# Fitting a nanobody to a bacterial metal-binding protein

How does a binder cover a greasy surface that has charges scattered through it? This site on a bacterial metal-binding protein mixes leucines, methionines and cysteines with acidic side chains and glycine backbone, across a helix and its neighboring loops. Burying the nonpolar groups is favorable, but any polar group that loses its water needs a new partner.

The target sequence: MNLTKDSRPLRRSLAASLLLALAACSNAAQAATYTMFRDAGCGCCLSWAGHVEHGLEAEVASVDTDDMAALKTAKGVPQDLWSCHTMEVDGYIIEGHVPADAVAKLLRERPEGVAGLAVPGMPLGSPGMEVGEQVQPYDVIAFGPGGRSVFASYP

The starting nanobody: QVQLVESGGGLVQAGGSLRLSCAASGFISRIFAQGWYRQAPGKQRELVAAIAHLDNTFYADFVKGRFTISRGNAKNTVYLQMNSLSVEDTAVYYCATVVYDEVYRRPYDYWGQGTQVTVSS

Predicted complex (target, then binder):
Amino acid sequence: MNLTKDSRPLRRSLAASLLLALAACSNAAQAATYTMFRDAGCGCCLSWAGHVEHGLEAEVASVDTDDMAALKTAKGVPQDLWSCHTMEVDGYIIEGHVPADAVAKLLRERPEGVAGLAVPGMPLGSPGMEVGEQVQPYDVIAFGPGGRSVFASYP
Amino acid sequence: QVQLVESGGGLVQAGGSLRLSCAASGFISRIFAQGWYRQAPGKQRELVAAIAHLDNTFYADFVKGRFTISRGNAKNTVYLQMNSLSVEDTAVYYCATVVYDEVYRRPYDYWGQGTQVTVSS
């Protein structure tokens, strides 16, 4: 004899159909949320977060961080690759003004030996650094236990 | 309502120097960059120099080491030190500040009224 509350047989077929429909709807609504760490007052970091939200159809939560150097060290970002902000994306570290399509490519390909991507510094014209119409060339650097390499180049 | 006010322009002989100043009339948060643009008669406005968060600097190629952008100690003022001026530097110089507007979630530009720099031969 089953002591559960599921002993009501008149709802069996109709309840199952309704529950399946609700499950299908809830699966379609989920958006990813990523955490970005920055110095308080960094406006270019917030603008970059907007590029990621649009390009990845995700939400970015900004966390003001007093000691970015300690955070970058703890997350394993090589010091010569440091930029103004650091984001965690699906187990990867994204350092600086990395274009959203480069992040998307990283998440699709998941290359062996890569812990993250970086754009060192703040190149003019990179995502979130649109100051005037000037565009400085820059590389997106993959880094991790396998060493580092150029992942993409912009423009 | 924040206003940017340029000063320090004027007439100078070729080879001379000027120091431009740009003061903000109020608090500006979430700054991307602050910079100087110039526009000569009949030409498009062009970036001269910019200083970004964490004091990264950019200079247009025509500057060739002659100009230096900096921030004041109080951080309400941006300067452009202009040395070895030539006639080709004659233009209206504009201060600009680019910020992130959290309400509208987009970049926003503040512009000054401009200050005339005239370099005579």
């Amino acid at each position: 004899m089953n002591l559960t509350k599921d002993s009501r047989p008149l709802r069996r077929s109709l309840a199952a159909s309704l529950l399946l429909a609700l499950a299908a709807c809830s699966n379609a609504a989920q958006a990813a949320t990523y955490t970005m760490f920055r110095d308080a007052g960094c406006g270019c970091c917030l603008s970059w977060a907007g590029h990621v939200e649009h390009g990845l159809e995700a939400e970015v939560a900004s966390v003001d961080t007093d000691d970015m150097a300690a955070l970058k060290t703890a997350k394993g970002v090589p010091q010569d690759l440091w930029s103004c902000h650091t984001m965690e994306v699906d187990g990867y570290i994204i350092e600086g003004h990395v274009p959203a399509d480069a992040v998307a490519k990283l998440l699709r390909e998941r290359p062996e030996g890569v812990a993250g991507l970086a754009v060192p510094g703040m190149p003019l014209g990179s995502p979130g650094m649109e100051v005037g119409e000037q565009v400085q060339p820059y590389d997106v650097i993959a880094f991790g236990p396998g060493g580092r390499s150029v992942f993409a180049s912009y423009p | 309502q924040v206003q940017l006010v340029e000063s320090g322009g004027g007439l100078v002989q070729a080879g001379g120097s000027l120091r431009l100043s740009c003061a903000a009339s109020g608090f500006i948060s979430r700054i991307f960059a602050q910079g100087w643009y110039r526009q000569a008669p009949g030409k498009q406005r062009e970036l001269v120099a910019a200083i970004a968060h964490l004091d990264n600097t950019f200079y247009a190629d025509f500057v060739k080491g002659r100009f230096t952008i900096s921030r004041g100690n109080a951080k309400n003022t941006v300067y452009l030190q202009m040395n070895s001026l030539s006639v080709e530097d004659t233009a209206v110089y504009y201060c600009a500040t680019v910020v992130y507007d959290e309400v509208y979630r987009r970049p926003y530009d503040y512009w000054g009224q401009g200050t005339q720099v005239t370099v005579s031969s």

All structures and binding outcomes here were computed, and none was measured. Residues are numbered sequentially along each chain, not by an antibody scheme. Each design was built on the current lead, initially the starting nanobody, and compared with it.

## CDR1 and CDR3 along the helix

Under R30S/Y100L, predicted binding was far worse. Binder R30 in CDR1 had rested against target L46, while Y100 in CDR3 had covered target G43, L46 and S47. The variant could not be placed reliably, and this design alone could not divide the blame between the swaps.

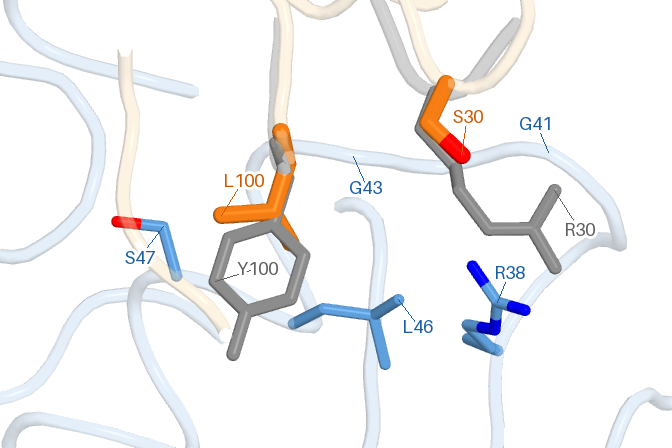
R30S/Y100L beside target R38, G41, G43, L46 and S47, with old side chains gray, new ones orange and target residues blue. Here and below, any dashes link polar atoms that lie close in one sampled model; the text counts only contacts that most of the models share.

For R105N in CDR3, the predicted change in binding was negligible. Arginine had formed a salt bridge with target E53, whereas asparagine found no lasting partner. Elsewhere, binder H53 gained a hydrogen bond to target D39, while binder R30 and N56 lost contacts. Either the salt bridge was worth little or the rearrangement offset its loss.

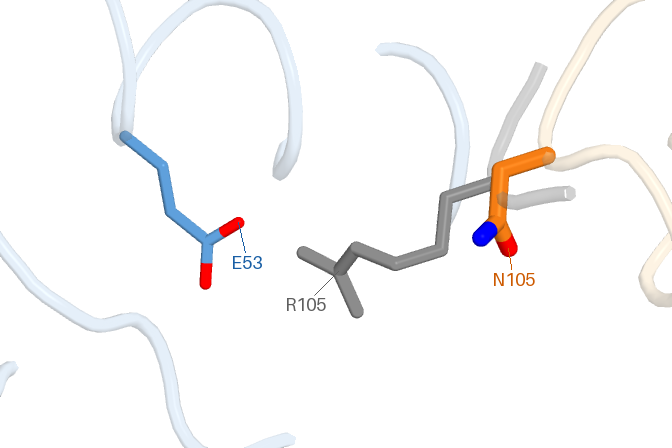
R105N beside target E53.

When R30Y was modeled, the complex was strongly destabilized. Arginine's contact with target L46 gave way to an uncertain binding geometry. A rigid ring may fit poorly where a flexible chain could bend aside.

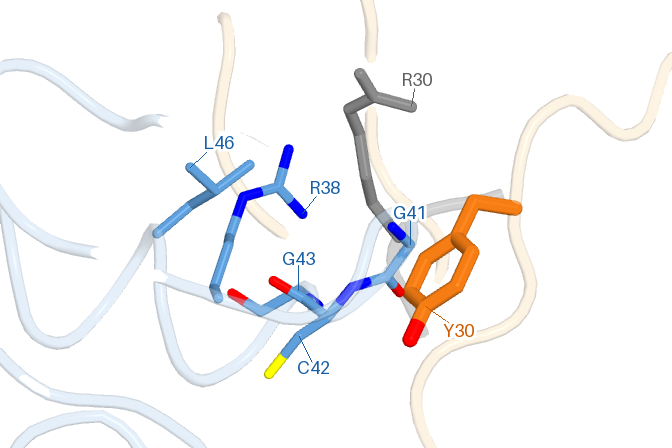
R30Y laid onto the earlier design's pose, with target R38, G41, C42, G43 and L46.

## CDR2 on the loops, CDR3 on the helix

Under F58N, computed binding was far worse. This CDR2 phenylalanine had lain against target L124, Q134 and Q136, and the variant had no dependable placement. A small polar amide probably could not replace the ring's broad nonpolar face.

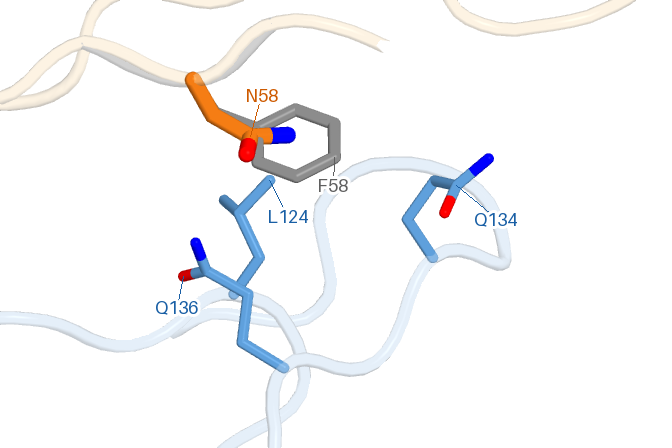
F58N laid onto the earlier design's pose, with target L124, Q134 and Q136.

N56M in CDR2 brought essentially no change in predicted binding. Methionine kept asparagine's contact with target M122 and also reached G121, but binder L54 slipped off M122. The swap seemed to trade contacts without a net gain.

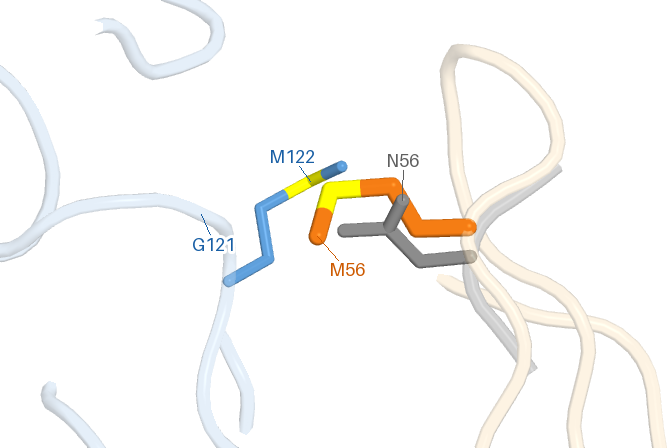
N56M beside target G121 and M122.

When Y100L was modeled alone, the complex was about as stable as before. Leucine covered target G43, L46 and S47 as tyrosine had. Binder R105 gained a hydrogen bond to the backbone of target V60, while binder R30, F32 and L54 lost some packing. The ring appeared dispensable, which pointed to R30S, or the pairing of the swaps, as the trouble in R30S/Y100L.

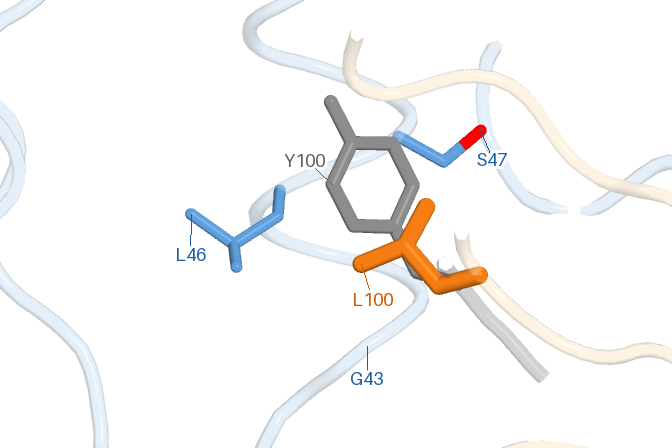
Y100L beside target G43, L46 and S47.

With L54T, predicted binding was far worse. The CDR2 leucine had touched target C84 and M122, and the threonine variant could not be positioned with confidence. Threonine's polarity or branching near the backbone may have mattered. Lost contacts alone did not explain the result, since other designs had shed one or the other harmlessly.

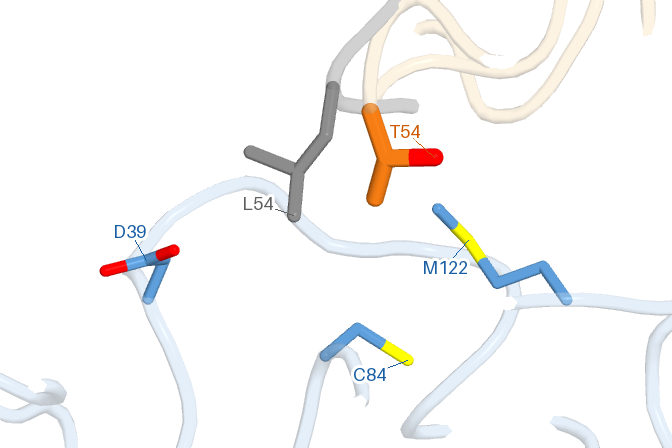
L54T laid onto the earlier design's pose, with target D39, C84 and M122.

For A52V, also in CDR2, the computed change in binding was a decrease. Alanine had only grazed target M129, and with valine the arrangement became uncertain. There may have been too little room for the extra methyl groups.

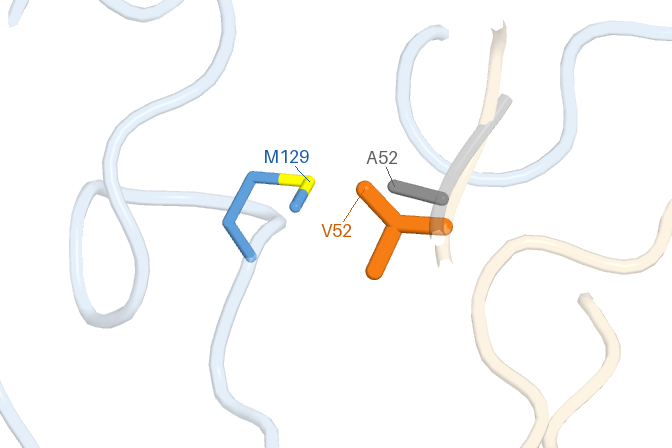
A52V beside target M129.

Modeling N56T left the complex's stability essentially unaffected. Threonine still met target M122, although binder L54 lost touch with target C84 and M122. With asparagine, methionine and threonine faring alike, position 56 looked permissive. The starting nanobody remained the current lead.

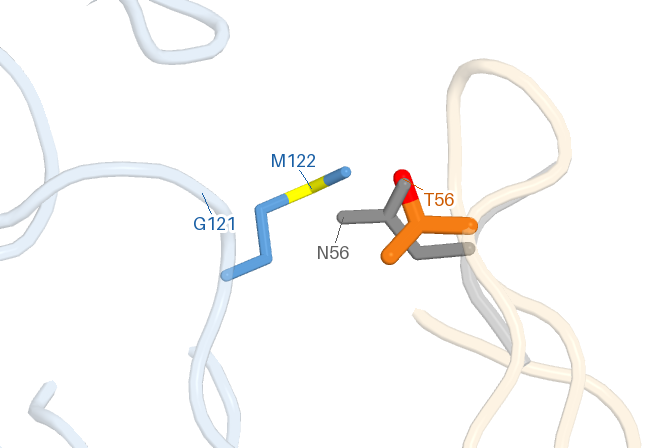
N56T beside target G121 and M122.

## The far end of CDR3

Under P107D, predicted binding was better, and this design became the current lead. Proline had made no consistent contact, but aspartate formed a hydrogen bond with target S47. Binder F58 gained contact with target M129 and binder V98 with target V131, while some packing against target G43, L46 and Q136 was lost. The new bond, perhaps helped by a freer backbone, apparently outweighed the repulsion expected from nearby target E130.

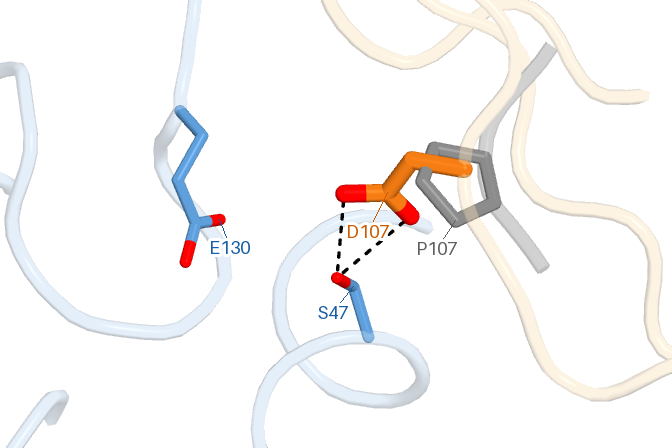
P107D beside target S47 and E130.

The predicted effect of D109N on binding was negligible. Aspartate had just brushed target E130, and asparagine made no persistent contact. Removing a like charge can help, but this encounter was probably too glancing to matter.

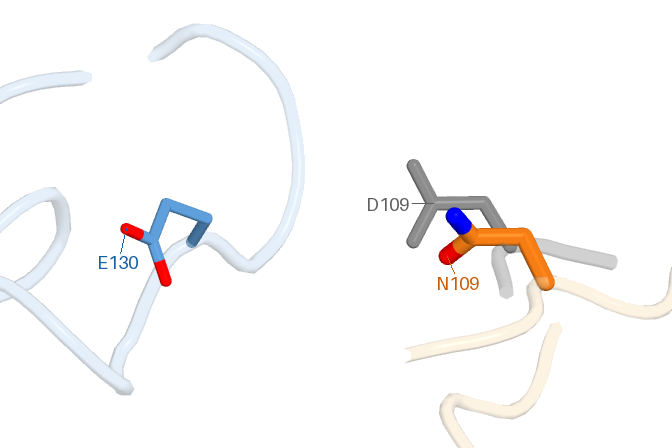
D109N beside target E130.

## CDR1 and CDR2 between helix and loop

When R30N/F58Y was modeled, the complex was stabilized, and both swaps joined P107D in the current lead. Binder Y58 kept the ring's contacts with target L124 and M129 and turned its packing against M122 into a hydrogen bond to that residue's backbone. Binder N30 lightly touched target R38, G41, G43 and L46, where arginine had by then lost its hold. Binder L47 and V98 gave up contacts. Tyrosine's hydroxyl offered a plausible explanation, but neither swap was tested alone.

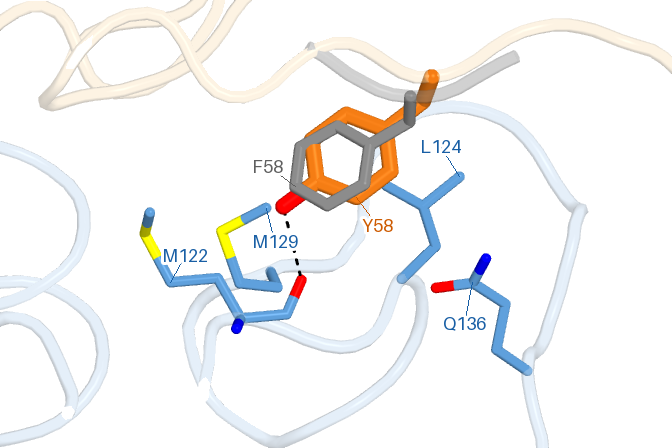
F58Y beside target M122, L124, M129 and Q136.

Under F32I, predicted binding was far better, and the swap was carried into the current lead. Both side chains sat against target G43, C44 and S47, and the only added contact was between binder H53 and target D39. Compact isoleucine may have nestled more comfortably against the helix, though the contacts did not explain so large a gain.

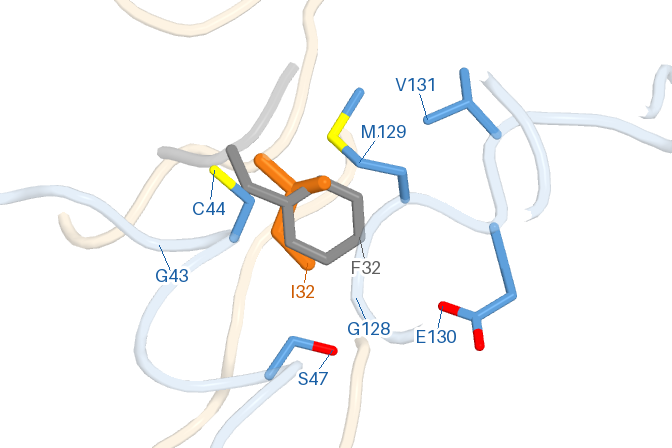
F32I among target G43, C44, S47, G128, M129, E130 and V131.

A33M in CDR1 produced a decrease in computed binding. Methionine touched target V131 just as alanine had, but hydrogen bonds vanished between binder Y37 and the backbone of target G132, and between binder H53 and target D39. A new one from binder N30 to target R38, plus renewed packing by binder L54, apparently did not compensate. The longer side chain may have nudged the partners out of alignment.

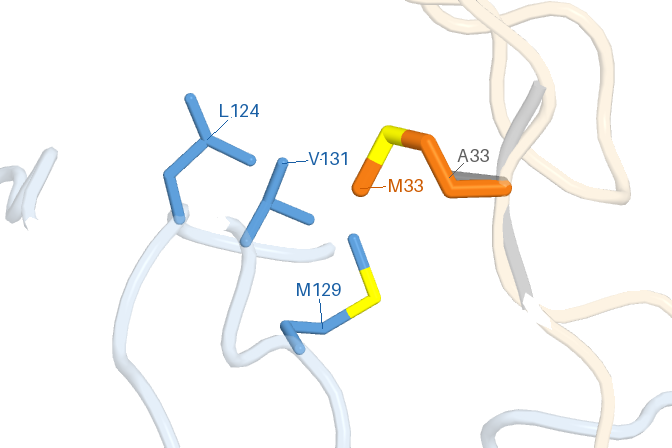
A33M beside target L124, M129 and V131.

## The middle of CDR3 and the edge of CDR2

When E102F was modeled, the complex was essentially unaffected. The CDR3 glutamate had leaned on target L46, while phenylalanine made no lasting contact. Nonpolar surface presumably offers little unless it meets the target.

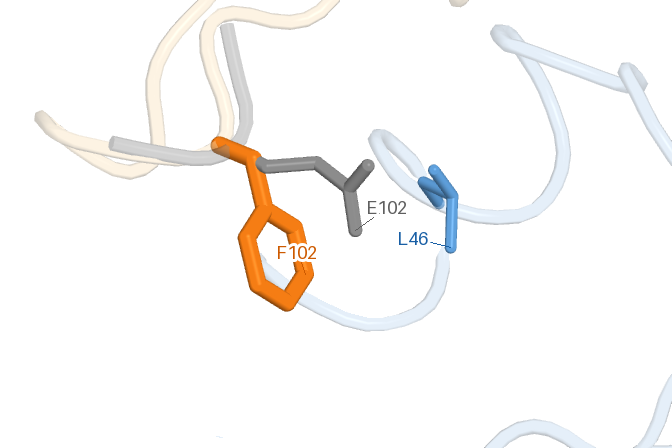
E102F beside target L46.

Under Y59H/Y100K, predicted binding was far worse. Histidine lost binder Y59's faint contact with target Q134, while lysine kept Y100's contacts with target L46 and S47 and added G43. Packing also shifted from target M129 and G132 toward Q134 and Q136. Placing a charge against leucine may have been costly, although the histidine could have contributed.

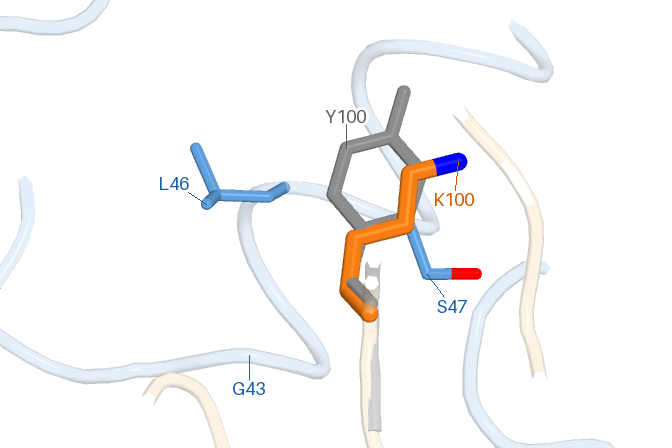
Y100K beside target G43, L46 and S47.

For Y59L, the computed change in binding was negligible, and the current lead stayed. Leucine also gave up the light touch on target Q134, so that contact seemed expendable. This cast more suspicion on Y100K in the preceding design, without clearing histidine.

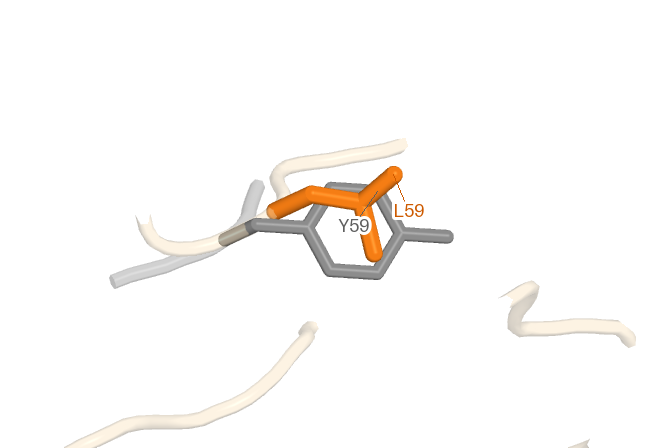
Y59L, with no target residue close enough to be drawn.

## The whole interface

The best design carried R30N/F32I/F58Y/P107D. Its predicted binding was far better than the starting nanobody's, and its interface was modeled with confidence.

Its sequence: QVQLVESGGGLVQAGGSLRLSCAASGFISNIIAQGWYRQAPGKQRELVAAIAHLDNTYYADFVKGRFTISRGNAKNTVYLQMNSLSVEDTAVYYCATVVYDEVYRRDYDYWGQGTQVTVSS

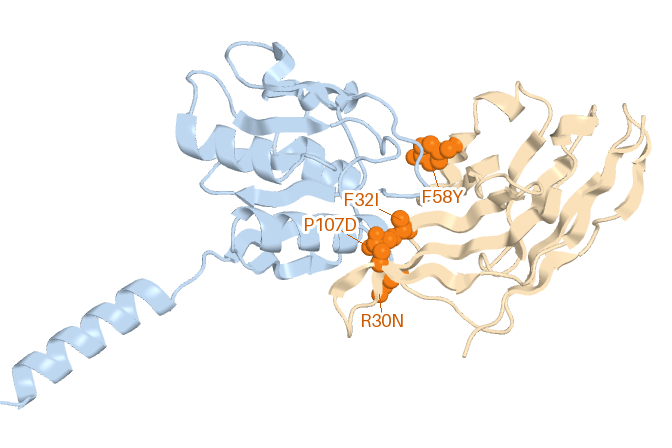
The whole final complex, with the target pale blue, the binder pale orange and side chains that differ from the start as orange spheres.

Along the target helix, the predictions favor isoleucine at binder position 32, next to a backbone hydrogen bond between binder I31 and target G43. They also favor tyrosine or leucine at 100 over target L46, and aspartate at 107 to hydrogen-bond with target S47.

On the target loops, they favor an aromatic ring at binder position 58 against target L124 and M129. The best version was a tyrosine reaching the backbone of target M122, introduced together with asparagine at binder position 30. The hydrogen bonds from binder Y37 and H53 to target G132 and D39, respectively, look worth preserving, as does leucine at 54.

The predictions argue against enlarging the binder's alanines at 33 and 52, putting tyrosine at 30, or using small polar residues at 54 and 58. Serine at 30 and lysine at 100 are suspect, though each appeared only in a paired swap. Positions 56, 59, 102, 105 and 109 tolerated the single swaps tried, with no predicted benefit.